Researcher: A lone tryptophan sits among the many acidic residues of this site on our target, a DUF559 domain-containing protein from an Anaerolineaceae bacterium.

The target is: MTKPEMRRLAQNLRKTQTDAEQLLWSKLRSRELSGFKFRRQHPIDNYILDFYCNEAQLAIEIDGGQHAEKENIKMDEQRTALLNQKGIRVIRYWNNDVLENTDEVLEDILATLKEITSENGIH

The starting nanobody is: QVQLQESGGGLVQPGGSLRLSCAASGDISSFLKMGWYRQSPGKQRELVATIHRAGFTIHVYSVKGRFTISRENAKNAWYLQMNSLKPEDTGVYYCHAVLSLDSFSWGQGTQVTVSS

Co-folded model of the target and the binder:
Amino acid sequence: MTKPEMRRLAQNLRKTQTDAEQLLWSKLRSRELSGFKFRRQHPIDNYILDFYCNEAQLAIEIDGGQHAEKENIKMDEQRTALLNQKGIRVIRYWNNDVLENTDEVLEDILATLKEITSENGIH
Amino acid sequence: QVQLQESGGGLVQPGGSLRLSCAASGDISSFLKMGWYRQSPGKQRELVATIHRAGFTIHVYSVKGRFTISRENAKNAWYLQMNSLKPEDTGVYYCHAVLSLDSFSWGQGTQVTVSS
């Protein structure tokens, strides 16, 4: 892939990822998902989480599916491991799934939240 | 209520393949989602792959392109095809089902070991 083709791909992926983030936030904000409070762009150490629910210690990340190079996969695994050491569970969705299967993504998020809070005894 | 039983785990060399199966005691066509999680020593249980009743799948990034989740509603079963296995894929694999928003089920776990 040439450098101009790479630049066009990255611009398209950023646009799609921004749209998916805006759509998902419109469904999570103001406790809209069964009263759970989410924050967007939440800082933790040197990372910024796309969405975070403190009650469940659940991070949600939207992935653009950019180059699946070995180094990028390893960095994502290291990020997840660090968050897990802090007790934060991470789930990831592809931006196209957020945009094309929004209700099903929301069902998955809600099911995950309820399972976590049931395991932790949160009432 | 619904019982889940994993099978297909074992010892395999790096680069090898395994296929995990989860058999459910009930009708899976109405489940919200079905999936696989894994737990390595000293780590939290992590998502590997899920399939929703609408058919879309989620795979954790580290297994994308190597693992494939599928289901057979007629057999009340779902599967994880694991190719190009790496030592870091070692762990106990659990099948998981979400029957409804307030109803979940876990299998007992099957050991997968990737080692020379």

Modeller: That tryptophan is W94, and the binder's loops lie along a nearby target helix, from E104 to E115. Numbering is sequential along each chain. All structures and outcomes come from computed predictions of the interface, not from measurements.

Researcher: What about V to T at position 98 with L to Q at position 101, in the binder's CDR3? V98 grazes target A111, and L101 rests against target L110 and A111.

Modeller: Predicted binding is weaker than at the start, and no reliable pose emerges. Greater polarity may suit this hydrophobic patch poorly, but neither edit is isolated.

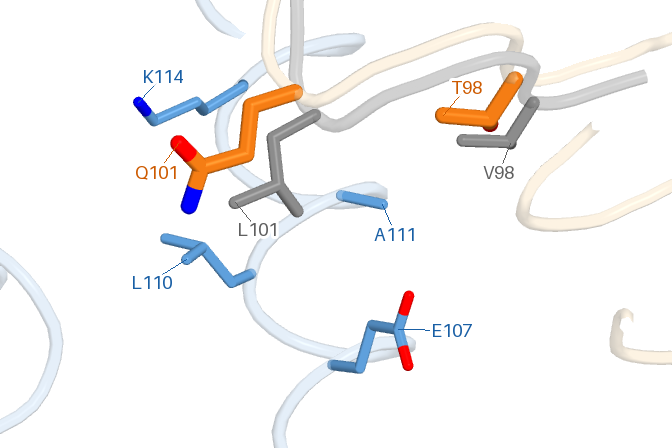
V to T at position 98 and L to Q at position 101 near target L110 and A111, with old side chains gray, new ones orange and target residues blue. Each close-up shows one of several predicted models, with close polar atoms joined by dashes; a bond that most other predictions lack is treated as absent in the text.

Researcher: And L to T at position 32, in CDR1? The leucine just brushes target E107.

Modeller: This candidate scores below the start. Its placement is uncertain, though threonine may offer too little hydrophobic surface.

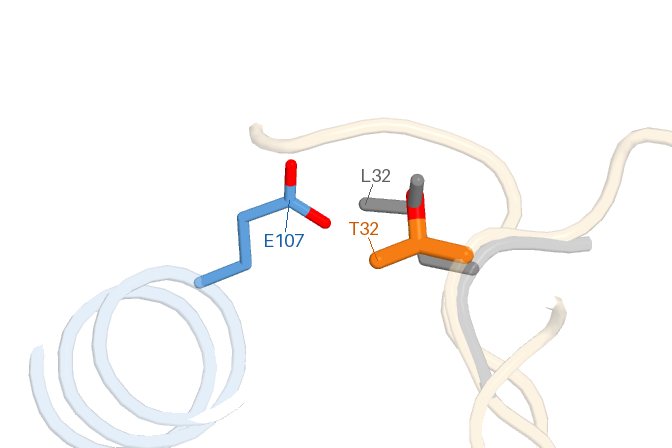
L to T at position 32, beside target E107.

Researcher: Take L to I at position 32 with T to G at position 57, in CDR2. The old residues lightly touch target E107 and D97, respectively.

Modeller: Predicted affinity rises, making this the best design so far, and both edits carry forward. I32 settles against E107, while G57 has no lasting contact. Isoleucine's shape or glycine's flexibility could be responsible.

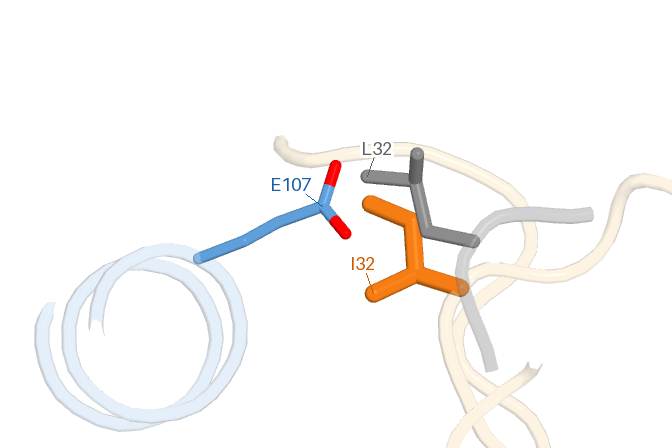
L to I at position 32, beside target E107.

Researcher: What of K to T at position 33 with D to G at position 102? K33 forms a salt bridge with target D108 and a hydrogen bond to target T112; D102 pairs with target K114.

Modeller: It scores far below the best design so far, without a dependable pose. Removing both charges probably costs those salt bridges.

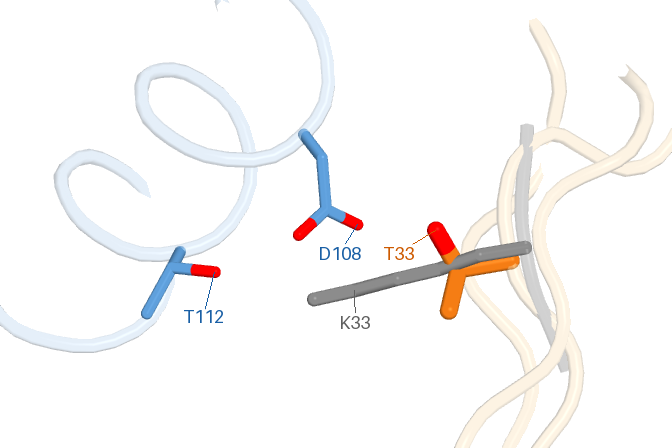
K to T at position 33, overlaid on the earlier pose near target D108 and T112.

Researcher: How about A to S at position 54, where CDR2 lies against target E104?

Modeller: Predicted binding is essentially unchanged, so alanine stays. Serine keeps the contact, plausibly because it is also small. Binder H59 gains packing against target Y93, while binder H52 loses its hydrogen bond to the E104 backbone and its packing against target D108.

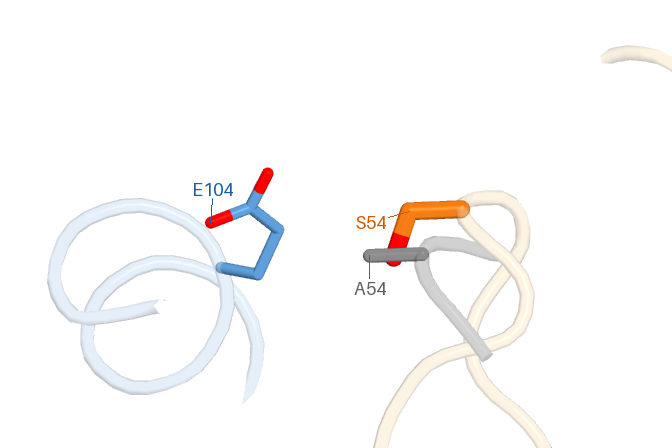
A to S at position 54, beside target E104.

Researcher: Consider H to K at position 52 with F to Y at position 56. H52 also hydrogen-bonds to target E107, and F56 nestles among target Y93, D97, E104, V105 and D108.

Modeller: Predicted affinity falls sharply, leaving no trustworthy pose. Lysine may miss histidine's hydrogen-bond geometry despite the acidic surroundings, or tyrosine's hydroxyl may not fit.

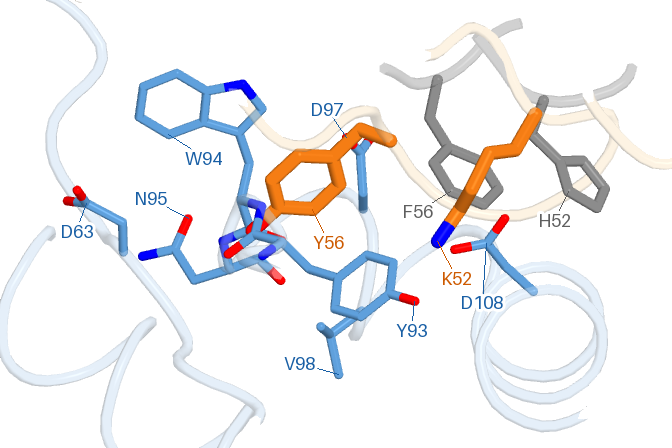
H to K at position 52 and F to Y at position 56, overlaid on the earlier pose near target Y93, D97 and D108.

Researcher: What does K to W at position 33 do alone, replacing the partner of target D108 and T112?

Modeller: Predicted binding is much weaker, and the pose is unresolved. A bulky, neutral ring cannot form the salt bridge, which may explain it.

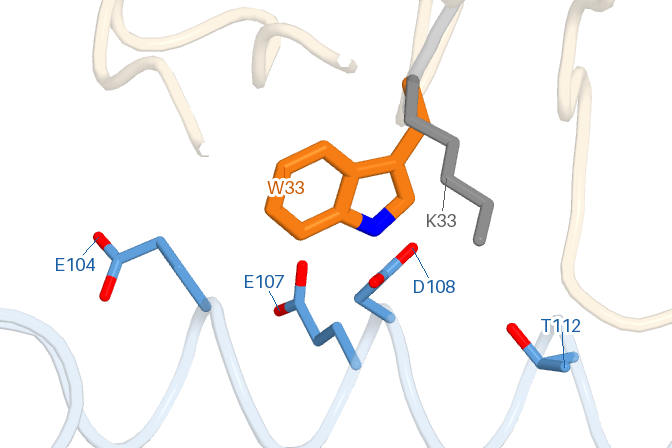
K to W at position 33, near target E104, E107, D108 and T112.

Researcher: And K to S at position 33, facing the same target residues?

Modeller: That also scores far below the best design so far, with no reliable placement. Since small and large replacements both suffer, lysine's charge and reach probably matter.

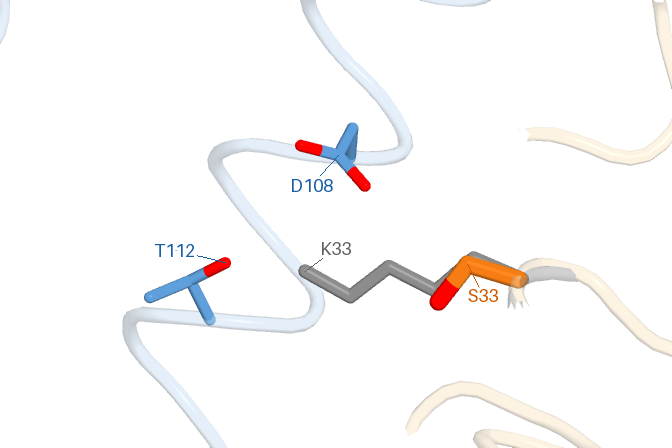
K to S at position 33, overlaid on the earlier pose near target D108 and T112.

Researcher: What about I to F at position 32 with R to H at position 53? I32 leans on target E107, and R53 forms a salt bridge with it.

Modeller: Predicted affinity falls steeply, and the new contacts are uncertain. Histidine, shorter and mostly neutral, likely loses the bridge; phenylalanine may also crowd the helix.

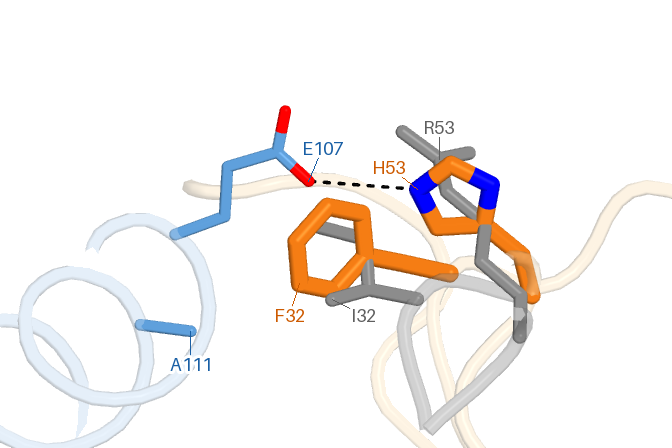
I to F at position 32 and R to H at position 53, near target E107 and A111.

Researcher: How does I to D at position 58 fare? This CDR2 isoleucine covers I91 and Y93 on a target strand.

Modeller: It scores about level and is not kept. D58 only skims target I91 and R92, but binder Y37 gains a hydrogen bond to target E115, and binder F104 meets target K114. Those gains may offset the lost packing.

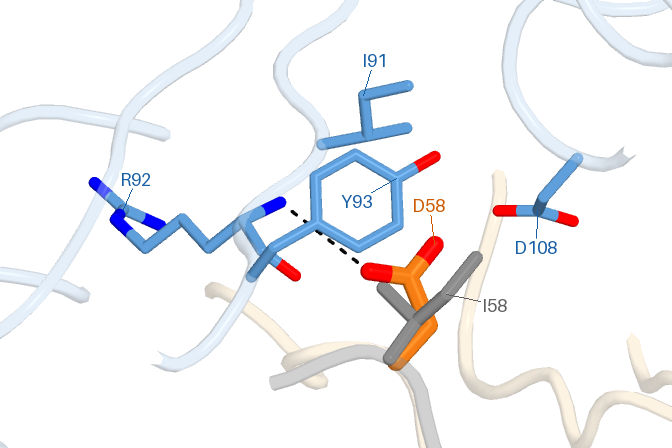
I to D at position 58, near target I91, R92 and Y93.

Researcher: Suppose H to N at position 52 accompanies I to K at position 58. H52 touches target E104, E107 and D108; I58 lies on that strand.

Modeller: Predicted binding is far weaker, with no convincing pose. Position 58 tolerates aspartate, which casts suspicion on losing H52, although lysine near target R92 could also be unfavorable.

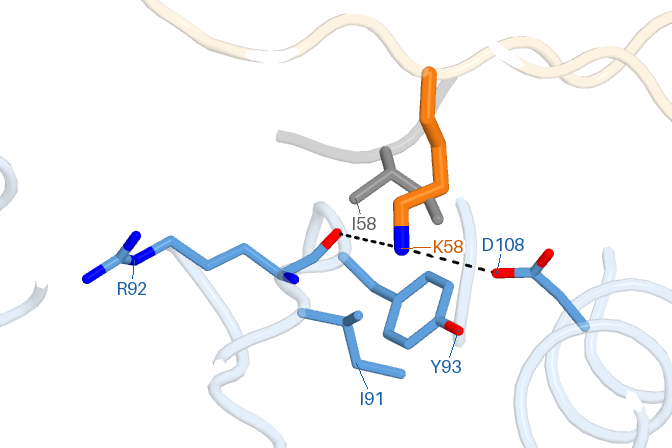
I to K at position 58, near target I91, R92 and Y93.

Researcher: And A to V at position 54 with H to N at position 59? A54 sits against target E104, while H59 grazes target R92.

Modeller: The candidate scores below the best design so far. V54 still meets E104, and N59 makes no consistent contact. These small contact changes do not explain the drop.

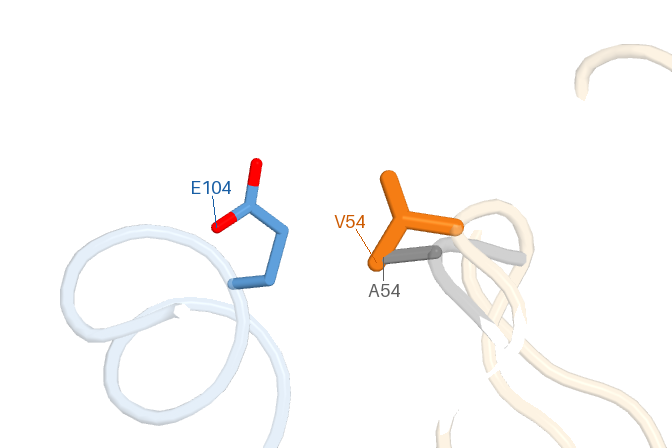
A to V at position 54, beside target E104.

Researcher: What follows from K to L at position 33 with V to P at position 98? K33 engages target D108 and T112, and V98 brushes target A111.

Modeller: Predicted affinity falls a long way, and the binder cannot be placed reliably. Losing lysine's charge is probably enough, given the single edits there, though proline may also distort CDR3.

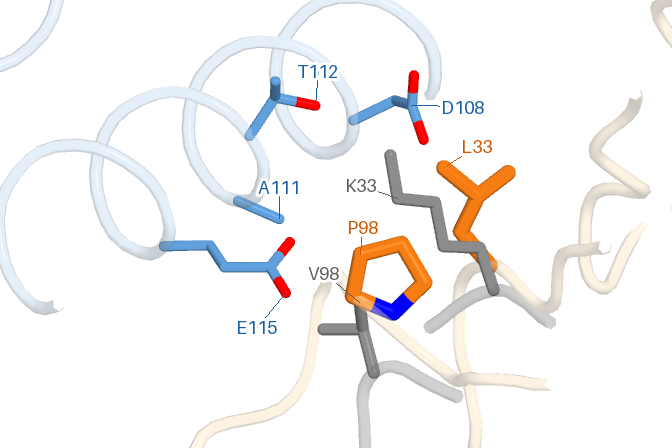
K to L at position 33 and V to P at position 98, overlaid on the earlier pose near target D108, A111 and T112.

Researcher: Take M to V at position 34 with I to T at position 58. M34, in CDR1, has no regular target contact; I58 rests on target I91 and Y93.

Modeller: Predicted binding is stronger, so both edits join the best design so far. T58 lies against Y93, and V34 still lacks a stable contact. The contacts offer no clear explanation, and either edit could be responsible.

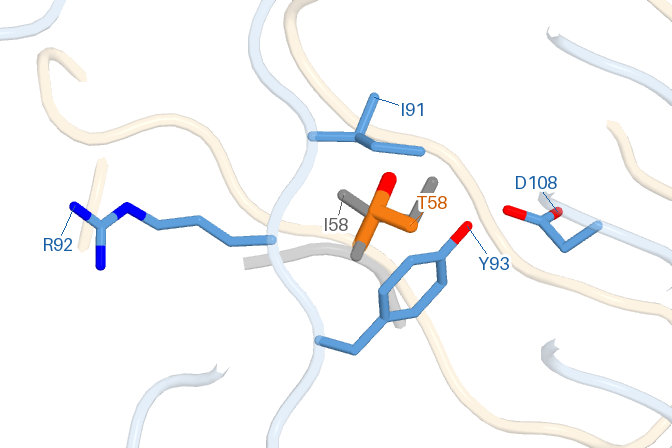
I to T at position 58, near target I91, R92 and Y93.

Researcher: What about V to A at position 98? The valine now lightly touches target A111 and E115.

Modeller: This scores above the best design so far and replaces it. A98 only grazes A111, but binder T58 gains packing against target R92, and binder Y61 against target D63. The smaller side chain may let the nanobody settle differently.

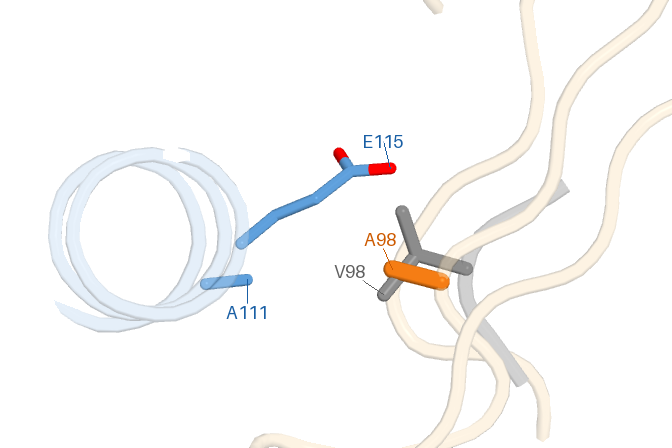
V to A at position 98, near target A111 and E115.

Researcher: And L to Q at position 101 with D to S at position 102? L101 covers target L110, A111 and K114, while D102 forms a salt bridge with K114.

Modeller: Predicted affinity falls markedly. Q101 still meets L110 and A111 and hydrogen-bonds to the target backbone at E107 and A111, but S102 has no steady partner. The new bonds apparently cannot make up for losing the salt bridge, leucine's hydrophobic surface, or both.

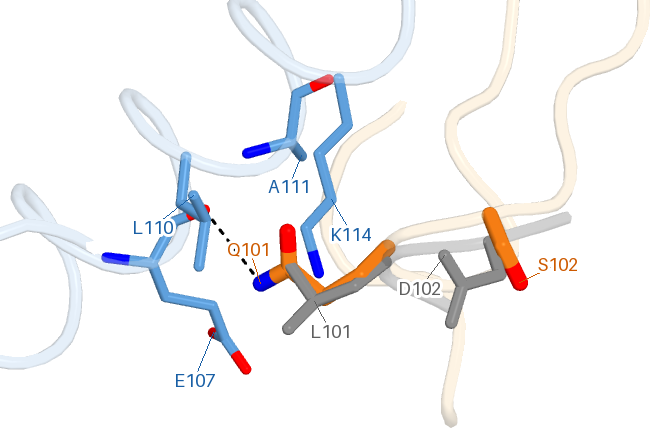
L to Q at position 101 and D to S at position 102, near target L110, A111 and K114.

Researcher: Which design is best overall?

Modeller: The one carrying I32, V34, G57, T58 and A98. It scores far above the start, with a moderately confident predicted interface.

Its sequence is: QVQLQESGGGLVQPGGSLRLSCAASGDISSFIKVGWYRQSPGKQRELVATIHRAGFGTHVYSVKGRFTISRENAKNAWYLQMNSLKPEDTGVYYCHAALSLDSFSWGQGTQVTVSS

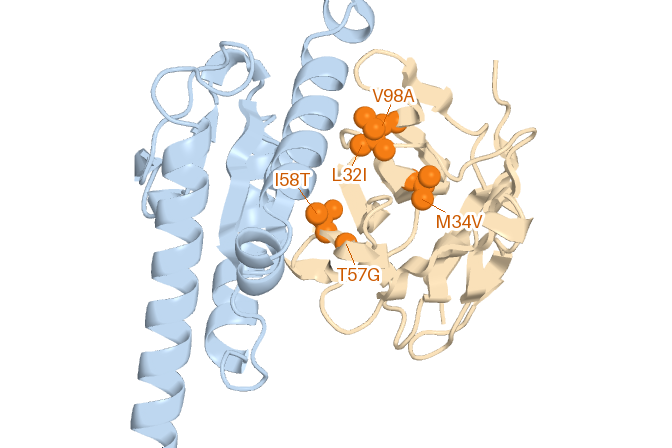
The whole final complex, with the target pale blue, the binder pale orange and side chains that differ from the start as orange spheres.

Researcher: What does this target want from a binder?

Modeller: The predictions favor complementary charges along its helix. The clearest case is binder K33 against target D108. Binder R53 with target E107, and binder D102 with target K114, also look important, though that evidence comes from paired edits. The same caution applies to the binder's hydrogen-bonding H52, aromatic F56 and hydrophobic L101.

Around those anchors, the predictions favor small side chains at binder positions 54 and 98. Isoleucine at 32 and threonine at 58 fit well, although each arrives with another edit. They argue against replacing K33, putting threonine at 32, or trading the hydrophobic and charged pair at 101 and 102 for neutral polar residues.